# Reshaping a minibinder against RsfS

A tryptophan on a helix of the ribosomal silencing factor RsfS, from Alphaproteobacteria, offered its broad indole ring to an 88-residue minibinder. The site also included a loop and strands bearing both hydrophobic and acidic side chains.

Target: MPKNHFLSLILETLKNDKAENTVAIDLNGKTNIADYMVITSGSSRRKIIAMAEHLQKTIKSTGIKKISVEGGAECDWVLLDAGDIIIHLFRPEIRDFYKLEKIWMTPQSKIVEGSNHQ

Starting binder: MEKEKKKEELIEMVDFFLEVVDRFKEILREMGLDGETVKEIIKRFKKRIKEMKEDIEKSEKKEPIDKRSLRRALLRMLLELPKEVRKQ

Backbone model:
């Protein structure tokens, strides 16, 4: 229950910010890196930065002490490490070109929102 | 005891990342990179990860690296993969 609550909060935040093609990948039982990997897209670098900032604020409001952000302004790929959940924010062309969600997929993976995974 | 449990958790994470790098090999091939280039990129990344694994296994330190720091280092390494591809 508590881990699904945290995931739901992140997904609602992304939805409210109009993130595109959001996928949540369940990592439980496969790795100890995190409980979930969230992959989503933003239409512009500015939107990705804004979404990352909003996520940071929302996650900190839950009492989580450390959030790390990588990639930032130098590329169209931003990674947030929120402990139990790791979040990737991409420009769509980078996401499609490198097909990065495939490296995290398992047979038990599920898509929460979006249509880019079959 | 506690030191051994922490090492085991760290090693599990490192082994997972070695598998992830192998999956990225297939993606790079699908993108049209030549086989020699793919092998070289993957070899370099796996070597770095294996060195981290060896350092963890051989450490006499109480806490050689915490889990969050290791995860950050491994994920940051994966962020370098697209940059290596673009150099080609």
């Amino acid at each position: 229950m508590p881990k699904n609550h945290f995931l739901s909060l992140i997904l609602e935040t992304l939805k409210n910010d109009k993130a595109e093609n959001t996928v949540a990948i369940d990592l439980n039982g496969k790795t100890n890196i995190a409980d979930y990997m969230v992959i989503t897209s933003g239409s512009s670098r500015r939107k990705i930065i804004a979404m990352a900032e909003h996520l940071q604020k929302t996650i900190k409001s839950t009492g989580i002490k450390k959030i790390s952000v990588e990639g930032g302004a130098e590329c169209d790929w931003v990674l947030l490490d929120a402990g139990d959940i790791i979040i990737h924010l991409f420009r769509p062309e980078i996401r499609d070109f490198y097909k990065l969600e495939k490296i995290w997929m398992t047979p038990q993976s599920k898509i929460v929102e979006g249509s880019n995974h079959q | 005891m506690e030191k051994e449990k922490k090492k085991e958790e760290l090693i599990e994470m490192v082994d997972f990342f070695l598998e992830v790098v192998d999956r990225f090999k297939e993606i790079l091939r699908e993108m049209g990179l030549d086989g020699e280039t793919v092998k070289e990129i993957i070899k370099r990344f796996k070597k770095r990860i294996k060195e981290m694994k060896e350092d963890i296994e051989k450490s006499e330190k109480k806490e050689p690296i915490d889990k969050r720091s290791l995860r950050r280092a491994l994920l940051r390494m994966l962020l370098e993969l697209p940059k290596e591809v673009r150099k080609q």

All structures and binding effects here were computed, not measured. Each step made replacements in the template, the best design so far. Residues belong to the binder unless marked as target or RsfS.

## Step 1: Positions 67 and 86

The pair p.Lys67Glu and p.Arg86Lys was predicted to be deleterious. On helix 3, Lys67 had hydrogen-bonded to the backbone of target Asn32, which glutamate only grazed. Arg71 also lost its bond to target Gly83. Position 86 made no lasting contact either way, and neither replacement could be singled out.

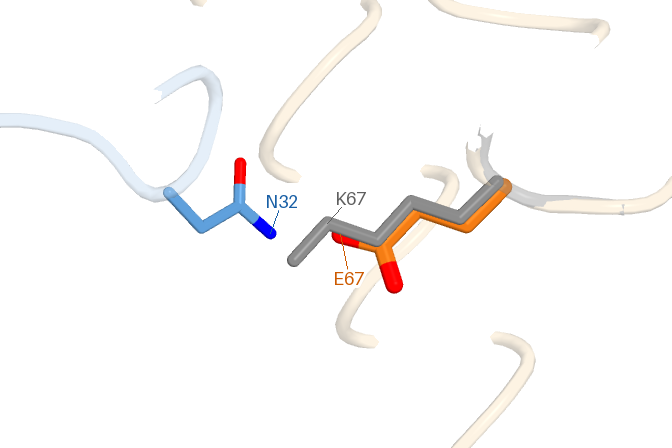
The p.Lys67Glu replacement beside target Asn32, with the old side chain gray, the new one orange and the target blue. In every panel, a dashed line is a polar contact in that particular model; the description keeps to bonds found in a majority of the models.

## Step 2: Positions 23 and 76

With p.Arg23Leu and p.Arg76His, the design came out behind in the prediction. Leu23, on helix 1, still touched target Ile103 but could not hydrogen-bond to its backbone. On helix 3, His76 reduced a salt bridge with target Glu70 to a hydrogen bond, perhaps a poorer match for that charge.

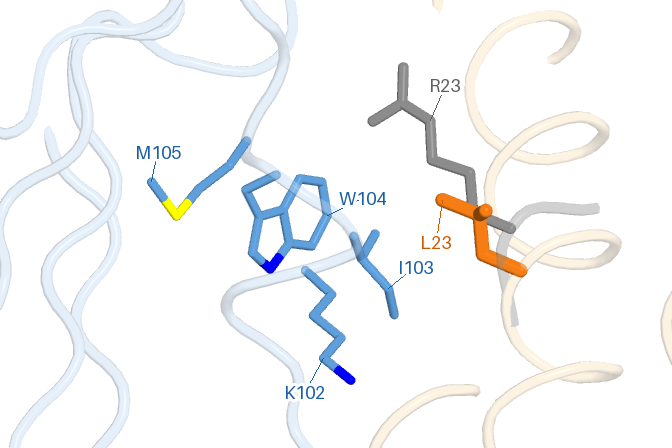
The p.Arg23Leu replacement near target Ile103 and Trp104.

## Step 3: Positions 72 and 75

Combining p.Arg72Leu and p.Leu75Ala was far inferior by the score. Leu75 had reached from helix 3 to target Leu79, Ile86 and Trp104, and the much shorter alanine probably left a hydrophobic gap. Leu72 lay against target Ser68 and Glu70 but gave up the salt bridge to the latter.

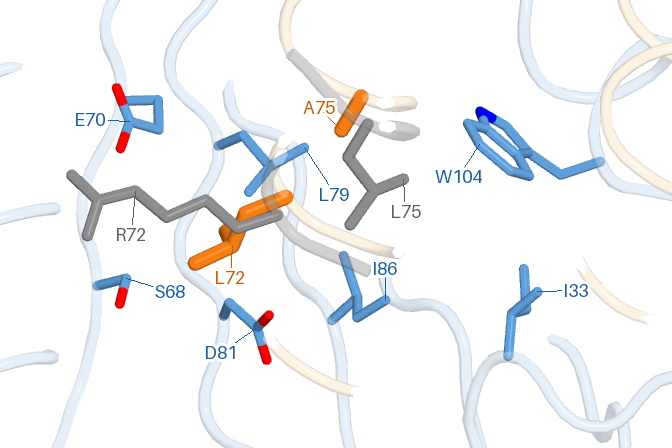
The p.Arg72Leu and p.Leu75Ala replacements facing target Glu70, Leu79, Ile86 and Trp104.

## Step 4: Four arginines

The set p.Arg23Tyr, p.Arg71Tyr, p.Arg72Phe and p.Arg76Ala was predicted to be strongly deleterious. Arg71 had paired with target Asp81, and Arg72 and Arg76 with target Glu70. Removing so much complementary charge was a plausible cause, but the variant could not be placed reliably, so its contacts were unknown.

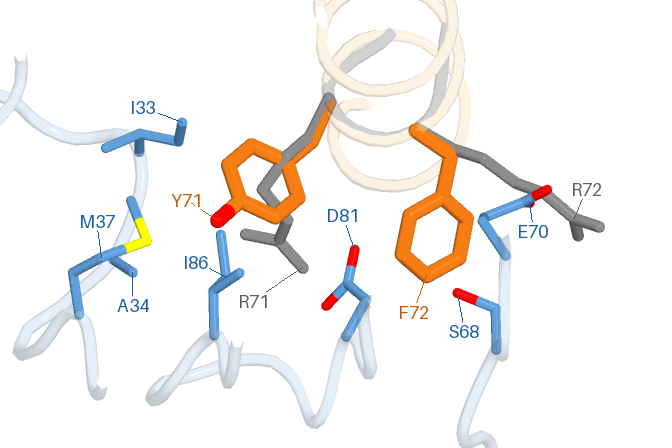
The p.Arg71Tyr and p.Arg72Phe replacements overlaid on the template's pose, near target Glu70 and Asp81.

## Step 5: Positions 31, 78 and 87

Together, p.Met31Lys, p.Leu78Ile and p.Lys87Ala came out ahead in the prediction and were carried forward. Met31, on helix 1, had touched target Phe97 and Tyr98. Lysine kept only the first, but Leu28 took up the second, while Ile27 reached target Lys99 and Leu33 met target Phe97. This wider coverage may have helped. Ile78 stayed on target Trp104, and position 87 remained off the interface.

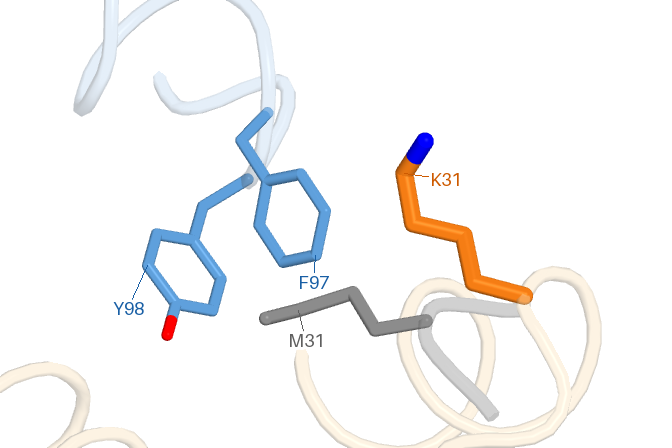
The p.Met31Lys replacement beside target Phe97 and Tyr98.

## Step 6: Along helix 1

A variant with p.Glu9Gln, p.Val20Ser, p.Arg23Tyr and p.Phe24Asn scored as far inferior. Val20 had covered target Ile103 and Trp104, and Phe24 target Tyr98 and Leu100. Their polar successors hardly reached this greasy surface, probably leaving it poorly buried. Tyr23 lost arginine's hydrogen bonds, whereas Gln9 kept its backbone bond to target Asn32.

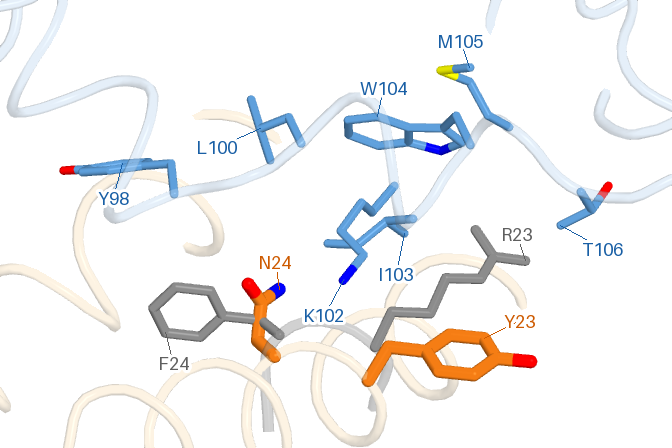
The p.Arg23Tyr and p.Phe24Asn replacements near target Tyr98, Leu100 and Ile103.

## Step 7: Helix 1 and the following loop

The prediction put p.Met13Ile, p.Arg23Phe, p.Lys31Arg and p.Leu33Trp behind the template. Position 13 shifted from target Ile33 to Asn32, and Phe23 lost the bonds to the backbone of target Ile103 and Met105. Arg31 gained hydrogen bonds but approached target Lys99, possibly bringing repulsion. Trp33, like leucine, rested on target Phe97.

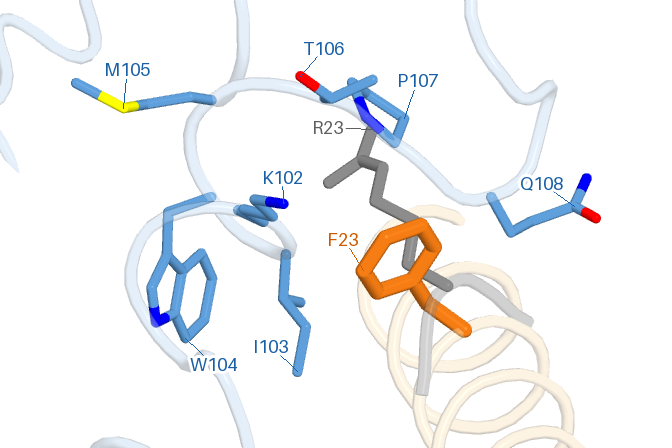
The p.Arg23Phe replacement near target Lys102, Ile103 and Met105.

## Step 8: Positions 16 and 17

Introducing p.Phe16Trp and p.Phe17Glu was predicted to be deleterious. Both helix 1 phenylalanines had touched target Ile33 and Trp104. Trp16 let go of the isoleucine, and Glu17 made no stable contact, suggesting that a carboxylate was ill suited to this nonpolar patch.

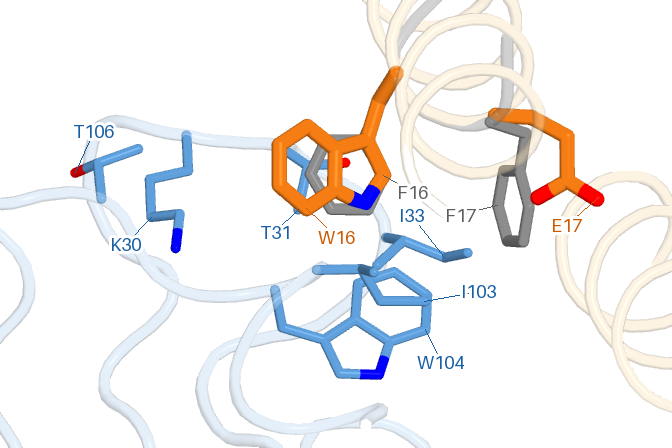
The p.Phe16Trp and p.Phe17Glu replacements near target Thr31, Ile33 and Trp104.

## Step 9: Positions 79 and 83

The design with p.Leu79Lys and p.Lys83Glu was far superior by the score and became the template. On helix 3, Lys79 retained leucine's packing against target Glu70 and Trp77 and added a hydrogen bond to that tryptophan's backbone. A long carbon chain with a positive tip plausibly suited this aromatic and acidic spot. Glu83 lost only a faint contact with target Cys75, though its share was not isolated.

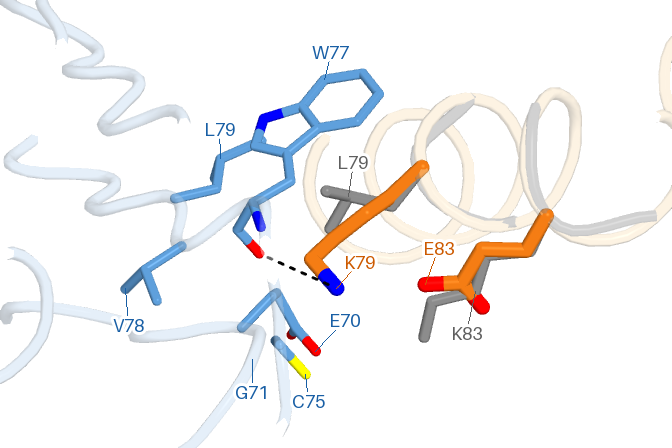
The p.Leu79Lys and p.Lys83Glu replacements near target Glu70, Cys75 and Trp77.

## Step 10: Positions 64, 78 and 86

The trio p.Pro64Leu, p.Ile78Leu and p.Arg86Val came out far behind in the prediction. Val86 nearly lost arginine's contact with target Tyr98, and Arg68 lost its salt bridge to target Asp81. Yet Leu78 still met target Trp104, and loop position 64 stayed off the interface, so the contacts explained the large drop only partly.

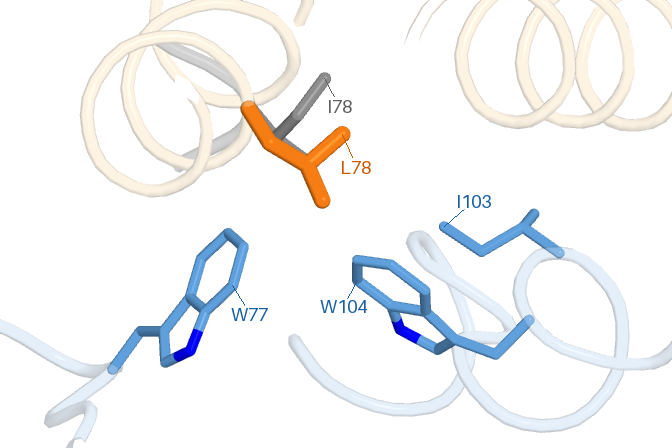
The p.Ile78Leu replacement near target Trp77 and Trp104.

## Step 11: Positions 20, 23, 43 and 61

A strongly deleterious effect was predicted for p.Val20Ala, p.Arg23Glu, p.Lys43Asp and p.Lys61Pro. Ala20 fell short of target Trp104, again suggesting a need for bulk there. Glu23 exchanged hydrogen bonds to the target backbone for a salt bridge with target Lys102. Positions 43 and 61 had no lasting contacts, but could have affected the binder's fold.

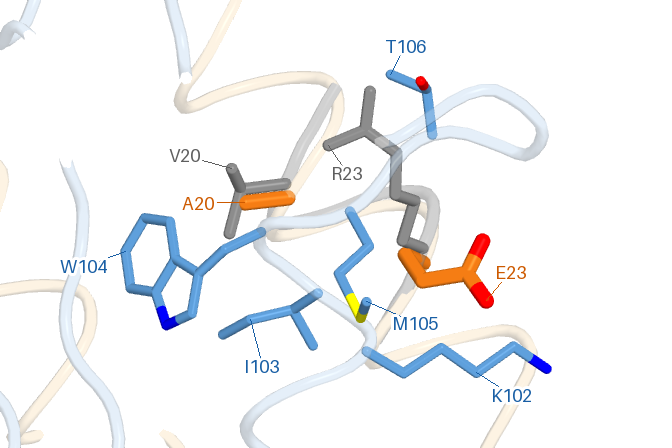
The p.Arg23Glu and p.Val20Ala replacements near target Lys102, Ile103 and Trp104.

## Step 12: Positions 12, 23, 51 and 82

The combination of p.Glu12Asn, p.Arg23Thr, p.Glu51Gln and p.Pro82Val was predicted to be roughly neutral. Asn12 left target Asn32, Val82 kept target Trp77 and Leu100 but lost Tyr98, and position 51 stayed out of contact. Thr23 touched target Ile103 without arginine's hydrogen bonds, so those were either dispensable or offset here.

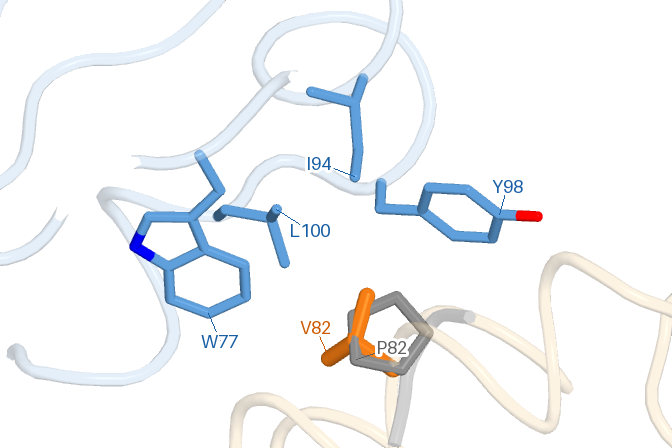
The p.Pro82Val replacement near target Trp77, Tyr98 and Leu100.

## Step 13: Positions 16, 23, 24 and 68

By the score, p.Phe16Tyr, p.Arg23Thr, p.Phe24Ala and p.Arg68Lys made a far inferior design. Tyr16 kept its packing and added a bond to the backbone of target Trp104, but Thr23 and Ala24 merely brushed the target. Lys68, on helix 3, lost arginine's hydrogen bond and salt bridge to target Asp81. These losses apparently outweighed the new bond.

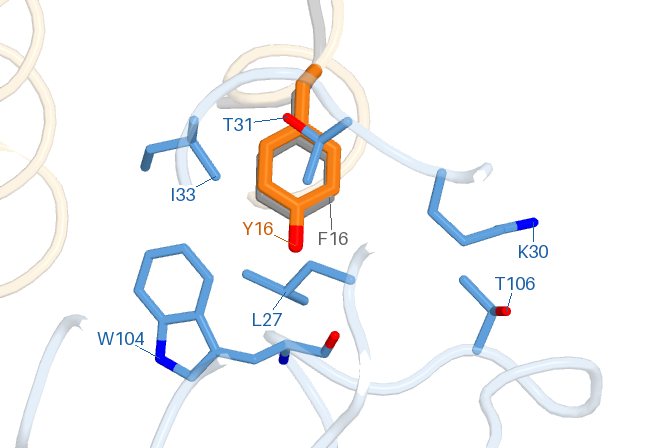
The p.Phe16Tyr replacement near target Thr31, Ile33 and Trp104.

## Step 14: Positions 31, 68 and 86

With p.Lys31Phe, p.Arg68Asp and p.Arg86Met, the binder fell behind in the prediction. Arg68 had held target Lys66 and Asp81, while aspartate held neither, consistent with a short acid being mismatched to another acid. Phe31 moved from target Phe97 to Lys99, and Met86 extended from target Tyr98 onto Ile94 and Phe97.

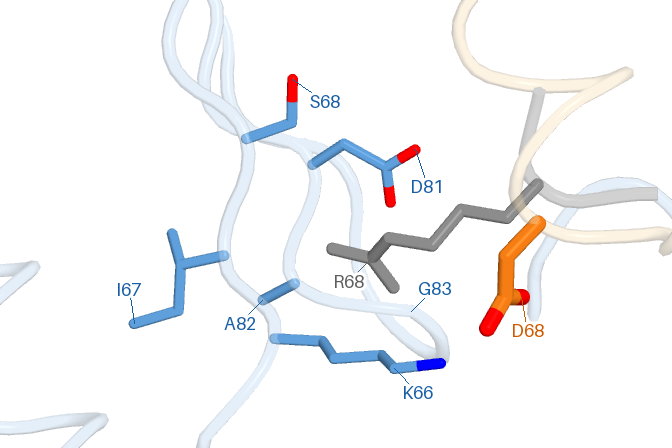
The p.Arg68Asp replacement near target Lys66 and Asp81.

## Step 15: Positions 13 and 16

Pairing p.Met13Tyr with p.Phe16Val was predicted to be highly deleterious. Tyr13 stayed on target Ile33 and gained a bond to the backbone of target Asn32. Val16, however, only skimmed target Thr31, whereas phenylalanine had also spanned target Ile33 and Trp104. The missing ring was the likelier cause.

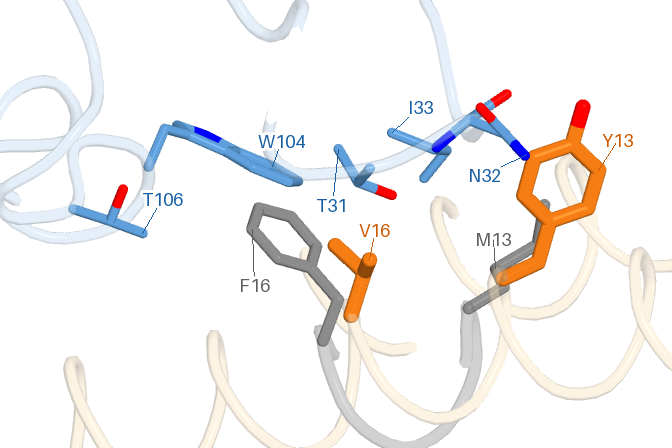
The p.Phe16Val and p.Met13Tyr replacements near target Thr31, Asn32, Ile33 and Trp104.

## Step 16: Positions 67 and 79

The pair p.Lys67Glu and p.Lys79Arg came out about level in the prediction. Arg79 reproduced lysine's contacts with target Glu70 and Trp77, as another long cation might. Glu67 hydrogen-bonded to target Asn32 this time. Arg71 lost its bonds to target Ile33 and Gly83, which cautioned against blaming step 1 on such a loss alone.

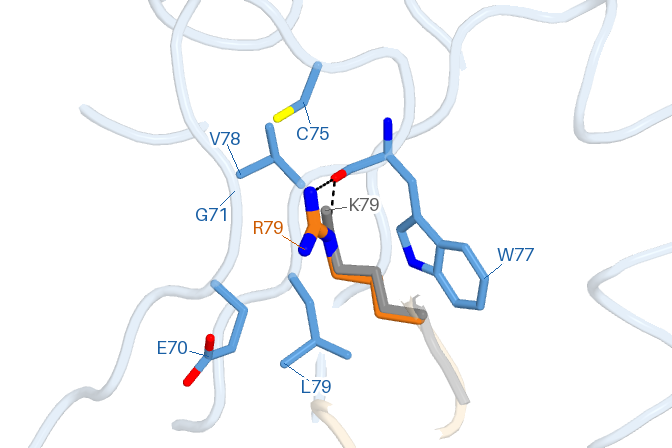
The p.Lys79Arg replacement near target Glu70 and Trp77.

## Step 17: Positions 12, 72, 82 and 86

Together, p.Glu12Asn, p.Arg72Leu, p.Pro82Val and p.Arg86Ala were predicted to be beneficial and entered the template. Asn12 and Val82 behaved as in step 12. Leu72 traded a salt bridge with target Glu70 for contact with target Ser68, and Ala86 still touched target Tyr98. With Arg76 and Lys79 already beside that glutamate, a third cation may have been unnecessary. This also pointed to p.Leu75Ala as the likelier problem in step 3.

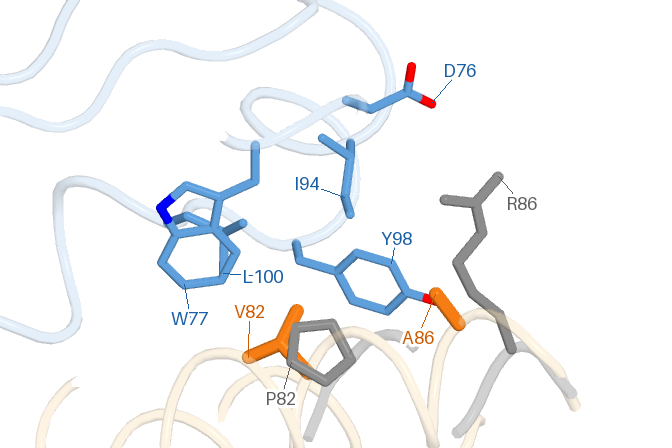
The p.Pro82Val and p.Arg86Ala replacements near target Trp77, Tyr98 and Leu100.

## Step 18: Positions 20, 75 and 79

The variant carrying p.Val20Trp, p.Leu75Phe and p.Lys79Ser was far inferior by the score. Trp20 added target Leu100 to its neighbors, and Phe75 added target Ile33, Met37 and His88. Ser79 lost both target Glu70 and the bond to target Trp77. That loss, or crowding by the larger rings, may have outweighed the extra contacts.

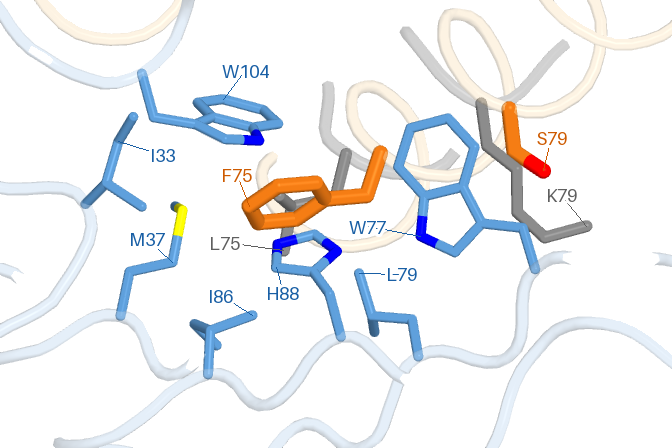
The p.Leu75Phe and p.Lys79Ser replacements near target Met37, Trp77, His88 and Trp104.

## The resulting design

The best design came from step 17 and included the replacements from steps 5 and 9. It was far ahead of the start in the prediction.

Final binder: MEKEKKKEELINMVDFFLEVVDRFKEILREKGLDGETVKEIIKRFKKRIKEMKEDIEKSEKKEPIDKRSLRLALLRMIKELVEEVAAQ

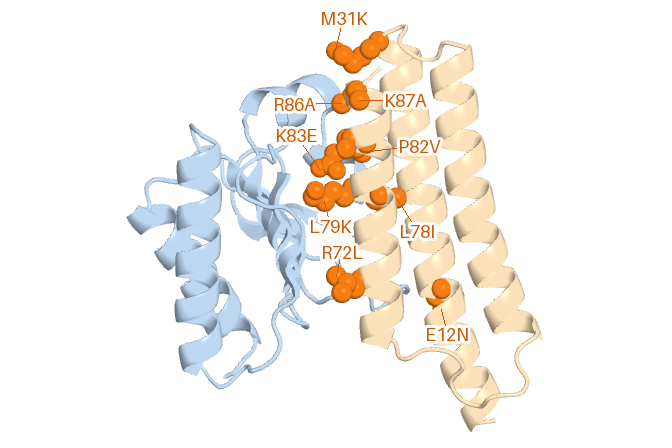
The final complex, with RsfS pale blue, the binder pale orange and side chains that differ from the start as orange spheres.

## What RsfS wanted from a binder

Because replacements always came in groups, these preferences are inferences. The predictions favored a hydrophobic collar around target Trp104: aromatic rings at binder positions 16 and 17, valine at 20, leucine at 75 and isoleucine at 78. Phe24 extended that surface onto target Tyr98 and Leu100.

Opposite the strands, they favored long, positive side chains: Arg68 and Arg71 for target Asp81, Arg76 for target Glu70, and lysine or arginine at 79 to reach the backbone of target Trp77. Positions 72, 82 and 86 accepted modest nonpolar residues.

They disfavored designs that shrank the hydrophobic residues, made the collar polar or removed the arginines facing target Asp81. Neither a larger ring nor an extra hydrogen bond guaranteed better predicted binding.